# Fitting a minibinder to a bulb-type lectin domain

How can a small helical protein grip a surface where greasy side chains lie among polar and acidic ones? Burying nonpolar atoms generally helps, but burying a polar group without a partner has a cost. That is the problem posed by this site on a bulb-type lectin domain-containing protein from Aquirhabdus.

Target sequence: MAEKGSMLTLGQRLSAGDSLISPLGNFRLLMQLNGNLVIYARSNHSIVWQSHTTGAGNWALLQSDGNFVVYDPEGSLPLWHSETGRDKVSAERFIALQDDSNLVIYDPSLAPVWSSLGGVVP

Starting binder, 63 residues: LPKPFNPKGPAKDFRYFMQNPRRVRRDPELRRAFERMVRYLRRTAPGSPAARAAEALERWANA

Predicted starting complex, target first:
Amino acid sequence: MAEKGSMLTLGQRLSAGDSLISPLGNFRLLMQLNGNLVIYARSNHSIVWQSHTTGAGNWALLQSDGNFVVYDPEGSLPLWHSETGRDKVSAERFIALQDDSNLVIYDPSLAPVWSSLGGVVP
Amino acid sequence: LPKPFNPKGPAKDFRYFMQNPRRVRRDPELRRAFERMVRYLRRTAPGSPAARAAEALERWANA
């Protein structure tokens, strides 16, 4: 179980039990052992977003195509995804958990392409 | 040599500042570069997710 800072870059994953913590510590993104991917406020444990996935050993990956995906343990079933995959990735994306509770996929210009609060950004 | 915020590739600087909030708070050169990023985001993308994140760090660093 590892805290991986506040961000993932392409190809990085959250295994079951891994988490991100926002820069100031206000929010945690947890890949729960029950297979749900959850953002919660650390002050009061309230859930602010979740993938609604189940299954022991699920894990999350920011893929090289820019999609953020929750997989079953074998990596054969995409159980949830941000819907941001592209046939070609023209720029490196990263995902950041922020102290405003938002989880955001950014391109290198800091344009948001997806966020947990707003979904896919047009 | 000072390391100004680079608006042509802002993601690298954004990631650095957000991953190093204590250094931003404590180091005057980093603080000045961070404040340039905050001004850039307020001008070019007010209310955006990146602007909100940077402003939260700014409020914390000023507290």

All structures and binding effects here are a model's plausible guesses, not measurements.

The binder's first helix lies against the target's Met7, Phe94 and Leu110, while its fourth meets Gln98, Tyr106 and Leu24. Every replacement is made in the binder, on the best design so far.

## 1. A11V+R15K+M18Y

In the first helix, Ala11 touches the target's Phe94 and Pro108, Arg15 touches Met7 and Phe94, and Met18 touches Met7 and Pro23. Following these replacements, the binder is predicted to bind less tightly, so the starting design stays. Val11 shifts to the target's Ser109 and Leu110, Lys15 keeps the same partners, and Tyr18 adds Gln98. Losing the Phe94 contact at position 11 may matter, but the three effects cannot be separated.

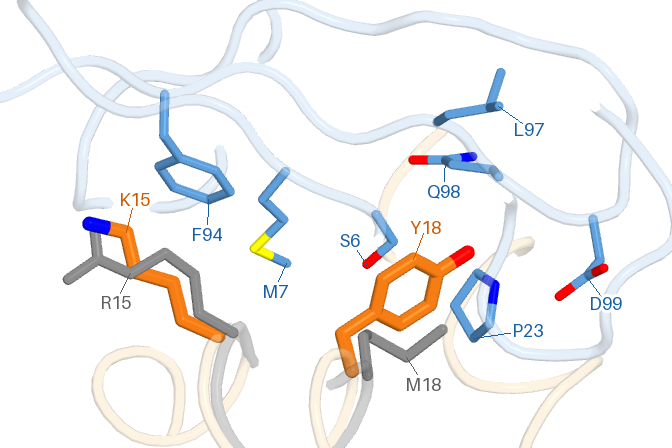
M18Y and R15K near the target's Met7, Pro23 and Phe94, with old side chains gray, new ones orange and target residues blue. In every panel, a dashed line is a polar contact in that particular model; the discussion ignores those that don't recur across predictions.

## 2. A45L

Ala45, in a binder loop, has no steady contact with the target. Against the starting design, A45L raises predicted affinity and is kept. Leucine reaches the target's Leu110, probably burying nonpolar surface that alanine is too short to cover.

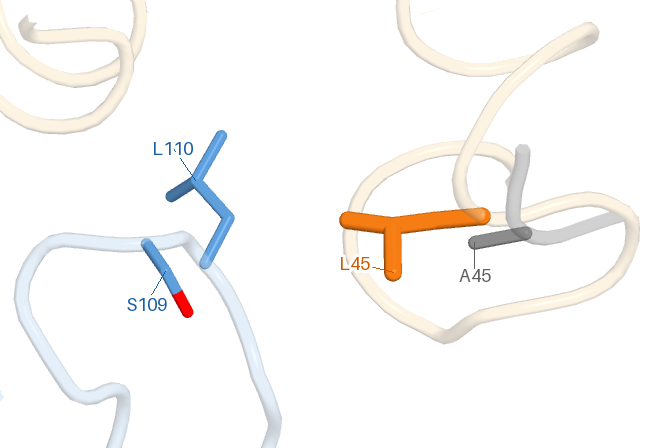
A45L beside the target's Ser109 and Leu110.

## 3. P21Y

Pro21, in the second helix, rests on the target's Pro23 and Leu24. Compared with the best design so far, P21Y produces much looser predicted binding and is dropped. Tyrosine keeps both partners and hydrogen-bonds to the Pro23 backbone, but the binder's Phe14 loses the target's Met7. The new bond may not repay the loss of proline's compact, rigid shape.

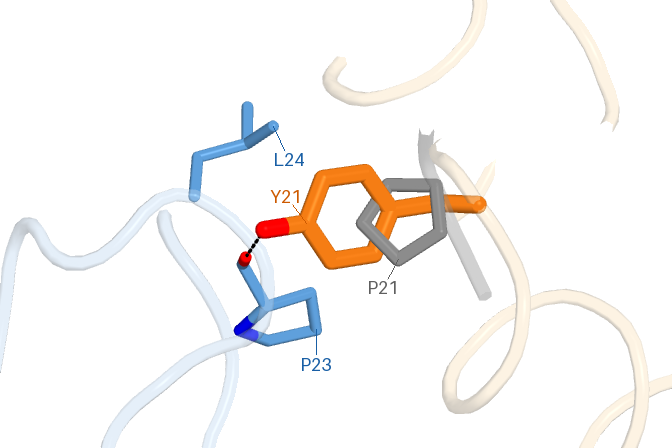
P21Y beside the target's Pro23 and Leu24.

## 4. P49T

Pro49, in the fourth helix, nestles against the target's Val104, Tyr106 and Pro112, while its backbone hydrogen-bonds to Gln98 and Tyr106. With P49T applied, binding is expected to be greatly reduced, so proline stays. Threonine still hydrogen-bonds to both residues but packs only against Val104, suggesting that the ring's fit matters.

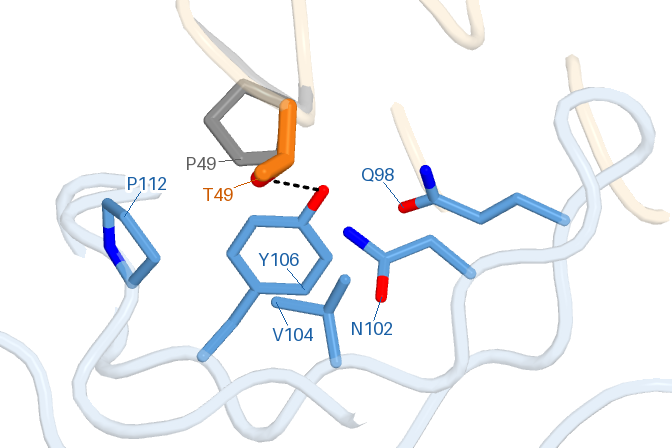
P49T among the target's Gln98, Val104, Tyr106 and Pro112.

## 5. P49F

P49F puts an aromatic ring where proline meets the target's Val104, Tyr106 and Pro112. The prediction: a much worse binder, which is discarded. Phenylalanine touches Val104, Pro112 and Ser115 but loses the Tyr106 packing and both backbone hydrogen bonds. Nonpolar character alone is apparently not enough.

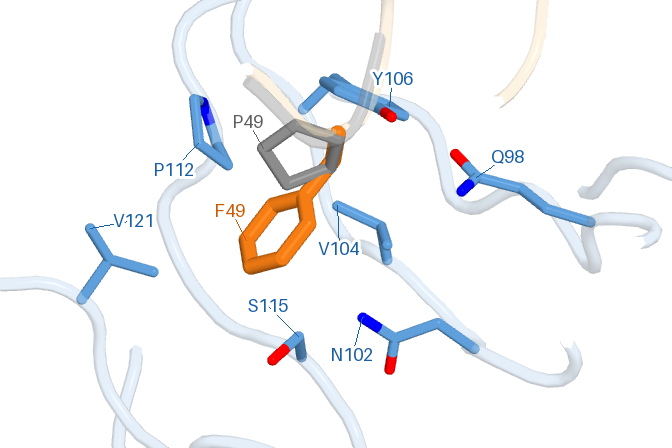
P49F near the target's Val104, Tyr106, Pro112 and Ser115.

## 6. R15M

The binder's Arg15 lies across the target's Met7 and Phe94. Following R15M, the binder is predicted to bind far more tightly, and this becomes the best design so far. Methionine touches the same pair. It likely suits these nonpolar partners because it offers a flexible chain without a charge that needs water.

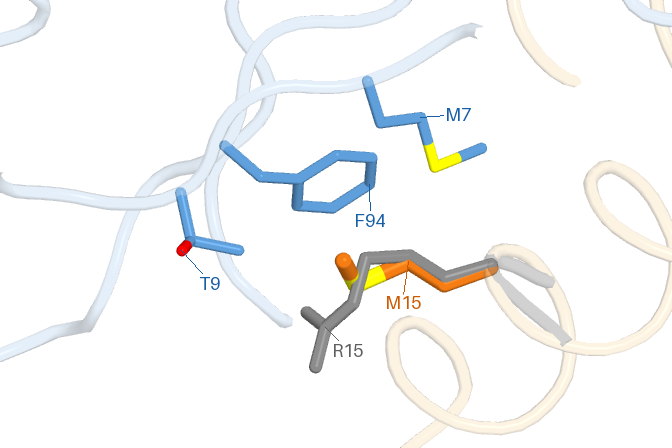
R15M beside the target's Met7 and Phe94.

## 7. Q19L+P21G+L57I

Gln19 touches the target's Met7, Pro21 sits on Pro23 and Leu24, and Leu57 in the fourth helix grazes Leu24. Relative to the best design so far, this trio sharply lowers predicted affinity and is set aside. The variant cannot be placed reliably on the target, so its contacts are unknown. Glycine may loosen the second helix, though no replacement is isolated.

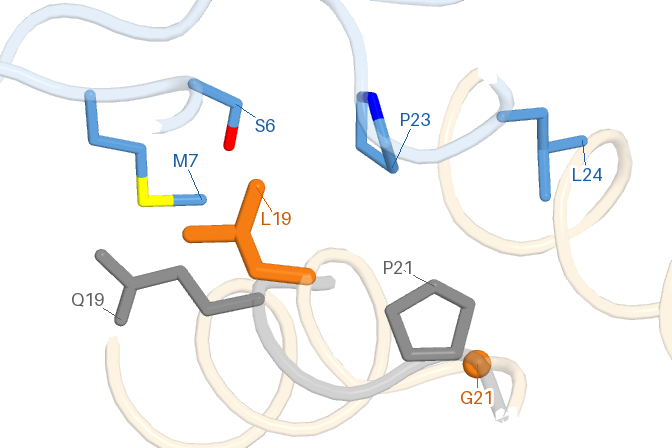
Q19L and P21G, laid onto the earlier design's pose, near the target's Met7, Pro23 and Leu24.

## 8. D13Y

Asp13, in the first helix, has no lasting target contact. Compared with the best design so far, D13Y produces roughly equivalent predicted binding and is not adopted. Tyrosine finds no partner on the target either, which probably explains the indifference.

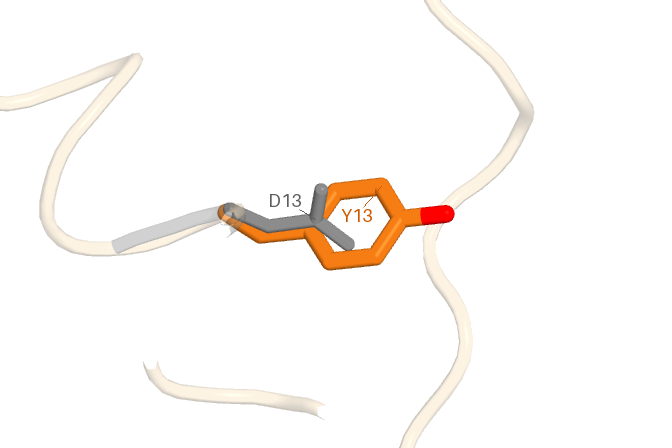
D13Y, with no target residue close enough to draw.

## 9. R25K

Arg25, in the second helix, sits clear of the target. With R25K applied, binding is expected to be about maintained, and arginine stays. Lysine preserves the positive charge and also remains out of contact.

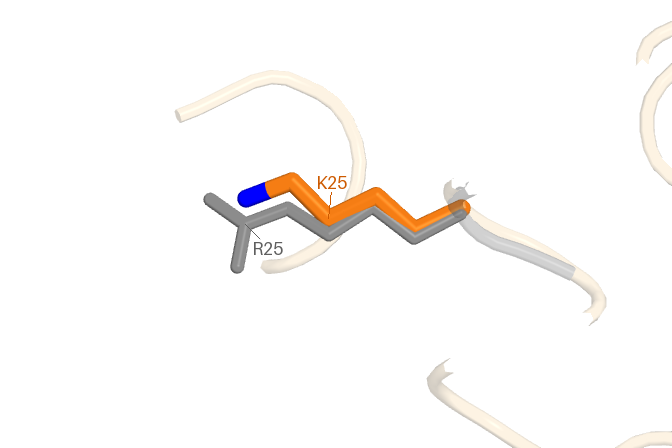
R25K, with no target residue near enough to show.

## 10. P21Y

P21Y again replaces the proline resting on the target's Pro23 and Leu24, now in a binder carrying Met15. The prediction: a far worse binder, again discarded. Tyrosine forms the same hydrogen bond to the Pro23 backbone, and the binder's Ala11 gains the target's Leu110. Phe14 loses nothing this time, so proline's own shape or rigidity is the likelier explanation.

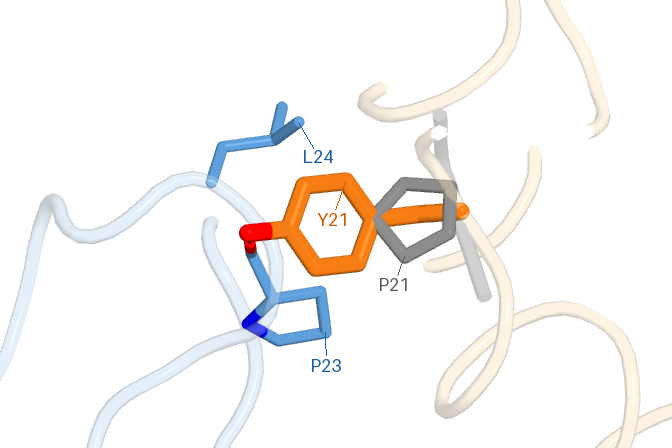
P21Y next to the target's Pro23 and Leu24.

## 11. P49H

P49H swaps the proline lying against the target's Val104, Tyr106 and Pro112 for a polar ring. Following it, the binder is predicted to bind less tightly, so proline remains. Histidine keeps all three contacts and the backbone hydrogen bond to Tyr106, but loses the one to Gln98. Preserved packing may explain why it costs less than threonine or phenylalanine.

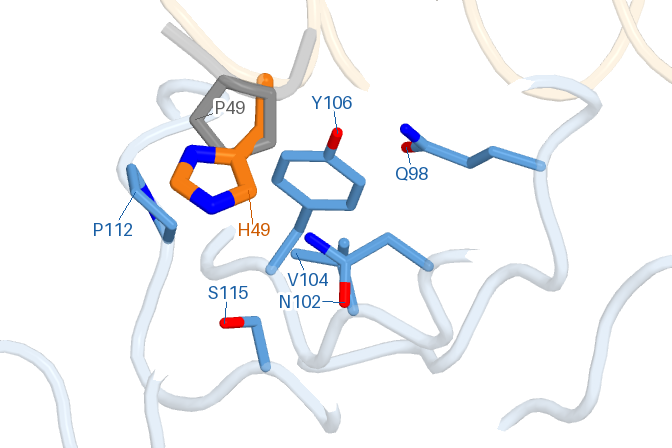
P49H among the target's Gln98, Val104, Tyr106 and Pro112.

## 12. D13Y+T44V+A56I

Asp13 and the third helix's Thr44 make no steady target contact, while Ala56 in the fourth helix only brushes the target's Leu24. With the best design so far as the baseline, this combination raises predicted affinity, and all three are carried forward. Tyr13 and Val44 stay off the target, but Ile56 lies against its Asp99 and Asp100. Since D13Y alone changes little, that added packing is a plausible cause, although T44V may contribute.

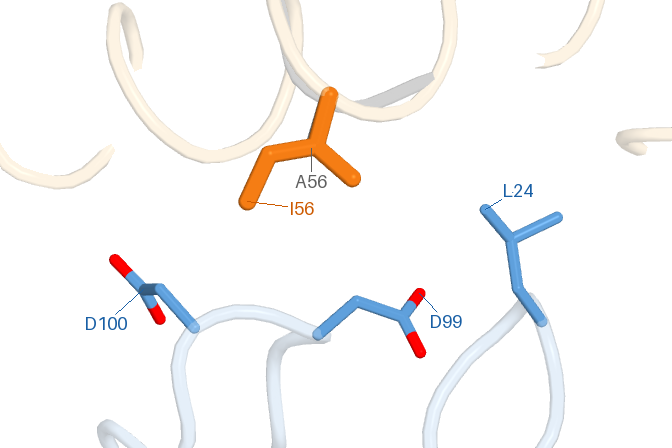
A56I near the target's Leu24, Asp99 and Asp100.

## 13. L41I+L45N+P49A

Leu41 in the third helix skims the target's Leu110, Leu45 packs against it, and Pro49 meets Val104, Tyr106 and Pro112. Compared with the best design so far, these replacements produce much looser predicted binding and are dropped. Ile41 remains marginal, Asn45 lets go of Leu110, and Ala49 packs only against Tyr106, despite backbone hydrogen bonds to it and Gln98. Either loss of nonpolar contact could be responsible.

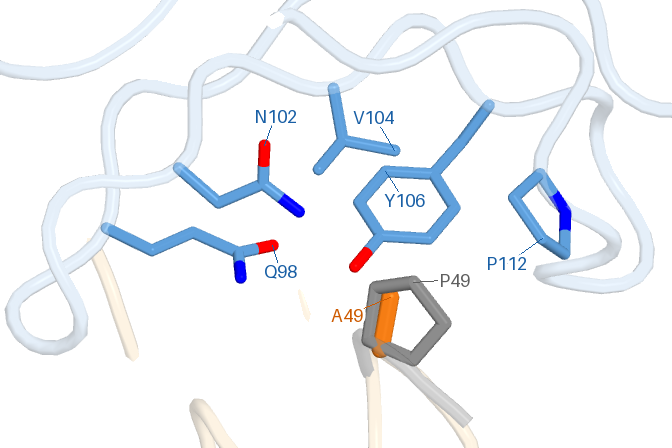
P49A near the target's Gln98, Val104, Tyr106 and Pro112.

## 14. A50D

Ala50, in the fourth helix, tucks against the target's Tyr106 and Leu110, and its backbone hydrogen-bonds to Tyr106. With A50D applied, binding is expected to be severely reduced, so alanine stays. No trustworthy bound arrangement emerges. A larger, charged side chain is probably hard to bury in this close, largely nonpolar spot.

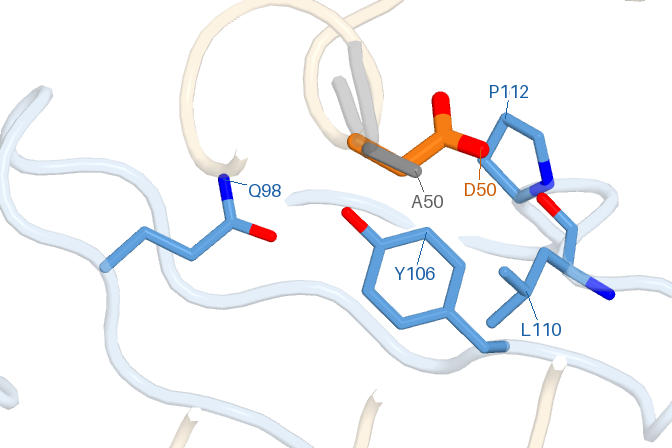
A50D near the target's Tyr106 and Leu110.

## 15. M15W+I56W+W60Y

Met15 touches the target's Met7 and Phe94, Ile56 touches Asp99 and Asp100, and Trp60 in the fourth helix touches Leu24. The prediction for this trio: a much worse binder, which is not kept. All three positions retain their partners, Trp56 adds Leu24, and the binder's Phe5 gains Thr9, Glu92 and Phe94. However, the binder's Pro10, Ala11 and Phe14 lose the target's Ser109, Phe94 and Met7, respectively. Added bulk may displace the first helix, though no single replacement can be blamed.

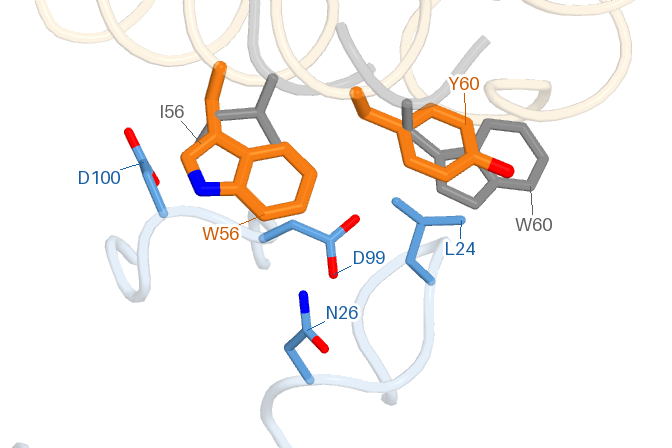
I56W and W60Y near the target's Leu24, Asp99 and Asp100.

## 16. A53L

Ala53, in the fourth helix, sits against the target's Gln98. Following A53L, the binder is predicted to bind less tightly, so alanine is retained. Leucine still touches Gln98, and the binder's Met18 gains the target's Ala96, but Phe14 loses Met7. The larger side chain may nudge the binder out of position.

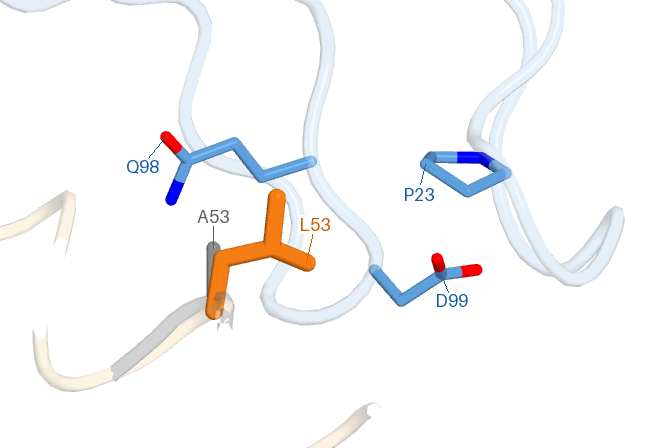
A53L near the target's Pro23, Gln98 and Asp99.

## What this target wants

The best design overall is variant 12, carrying D13Y+R15M+T44V+A45L+A56I. It has a confidently modelled interface and is predicted to bind far better than the starting design.

Final binder: LPKPFNPKGPAKYFMYFMQNPRRVRRDPELRRAFERMVRYLRRVLPGSPAARAAEILERWANA

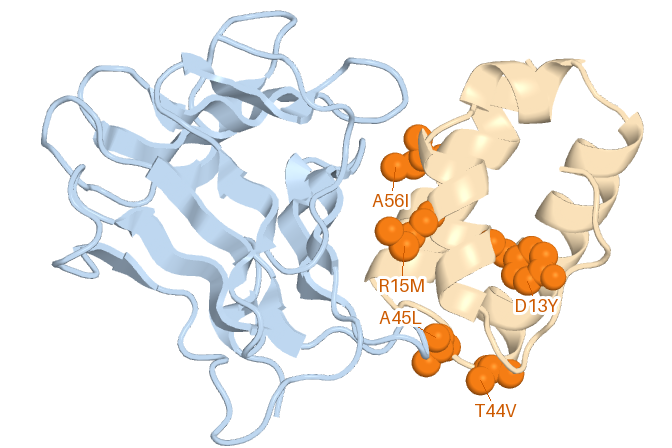
The final complex, with the target pale blue, the binder pale orange and side chains that differ from the start as orange spheres.

The predictions favor nonpolar side chains sized to their surroundings. On the binder's first helix, Met15 covers the target's Met7 and Phe94, alongside Ala11, Phe14 and Met18, while the loop's Leu45 adds cover on Leu110. On the fourth helix, Ile56 against the target's Asp99 and Asp100 looks useful, though it is never tested alone, and Leu57 and Trp60 meet Leu24.

Elsewhere, they favor compact residues: Pro21 on the target's Pro23 and Leu24, Pro49 among Val104, Tyr106 and Pro112, Ala50 against Tyr106 and Leu110, and Ala53 against Gln98. The backbone hydrogen bonds from binder positions 49 and 50 to Gln98 and Tyr106 appear worth preserving.

They disfavor charge at binder positions 15 and 50, extra bulk at 21 and 53, replacing Pro49, and introducing several large aromatics at once. A new contact or hydrogen bond seems to help only when the existing fit survives.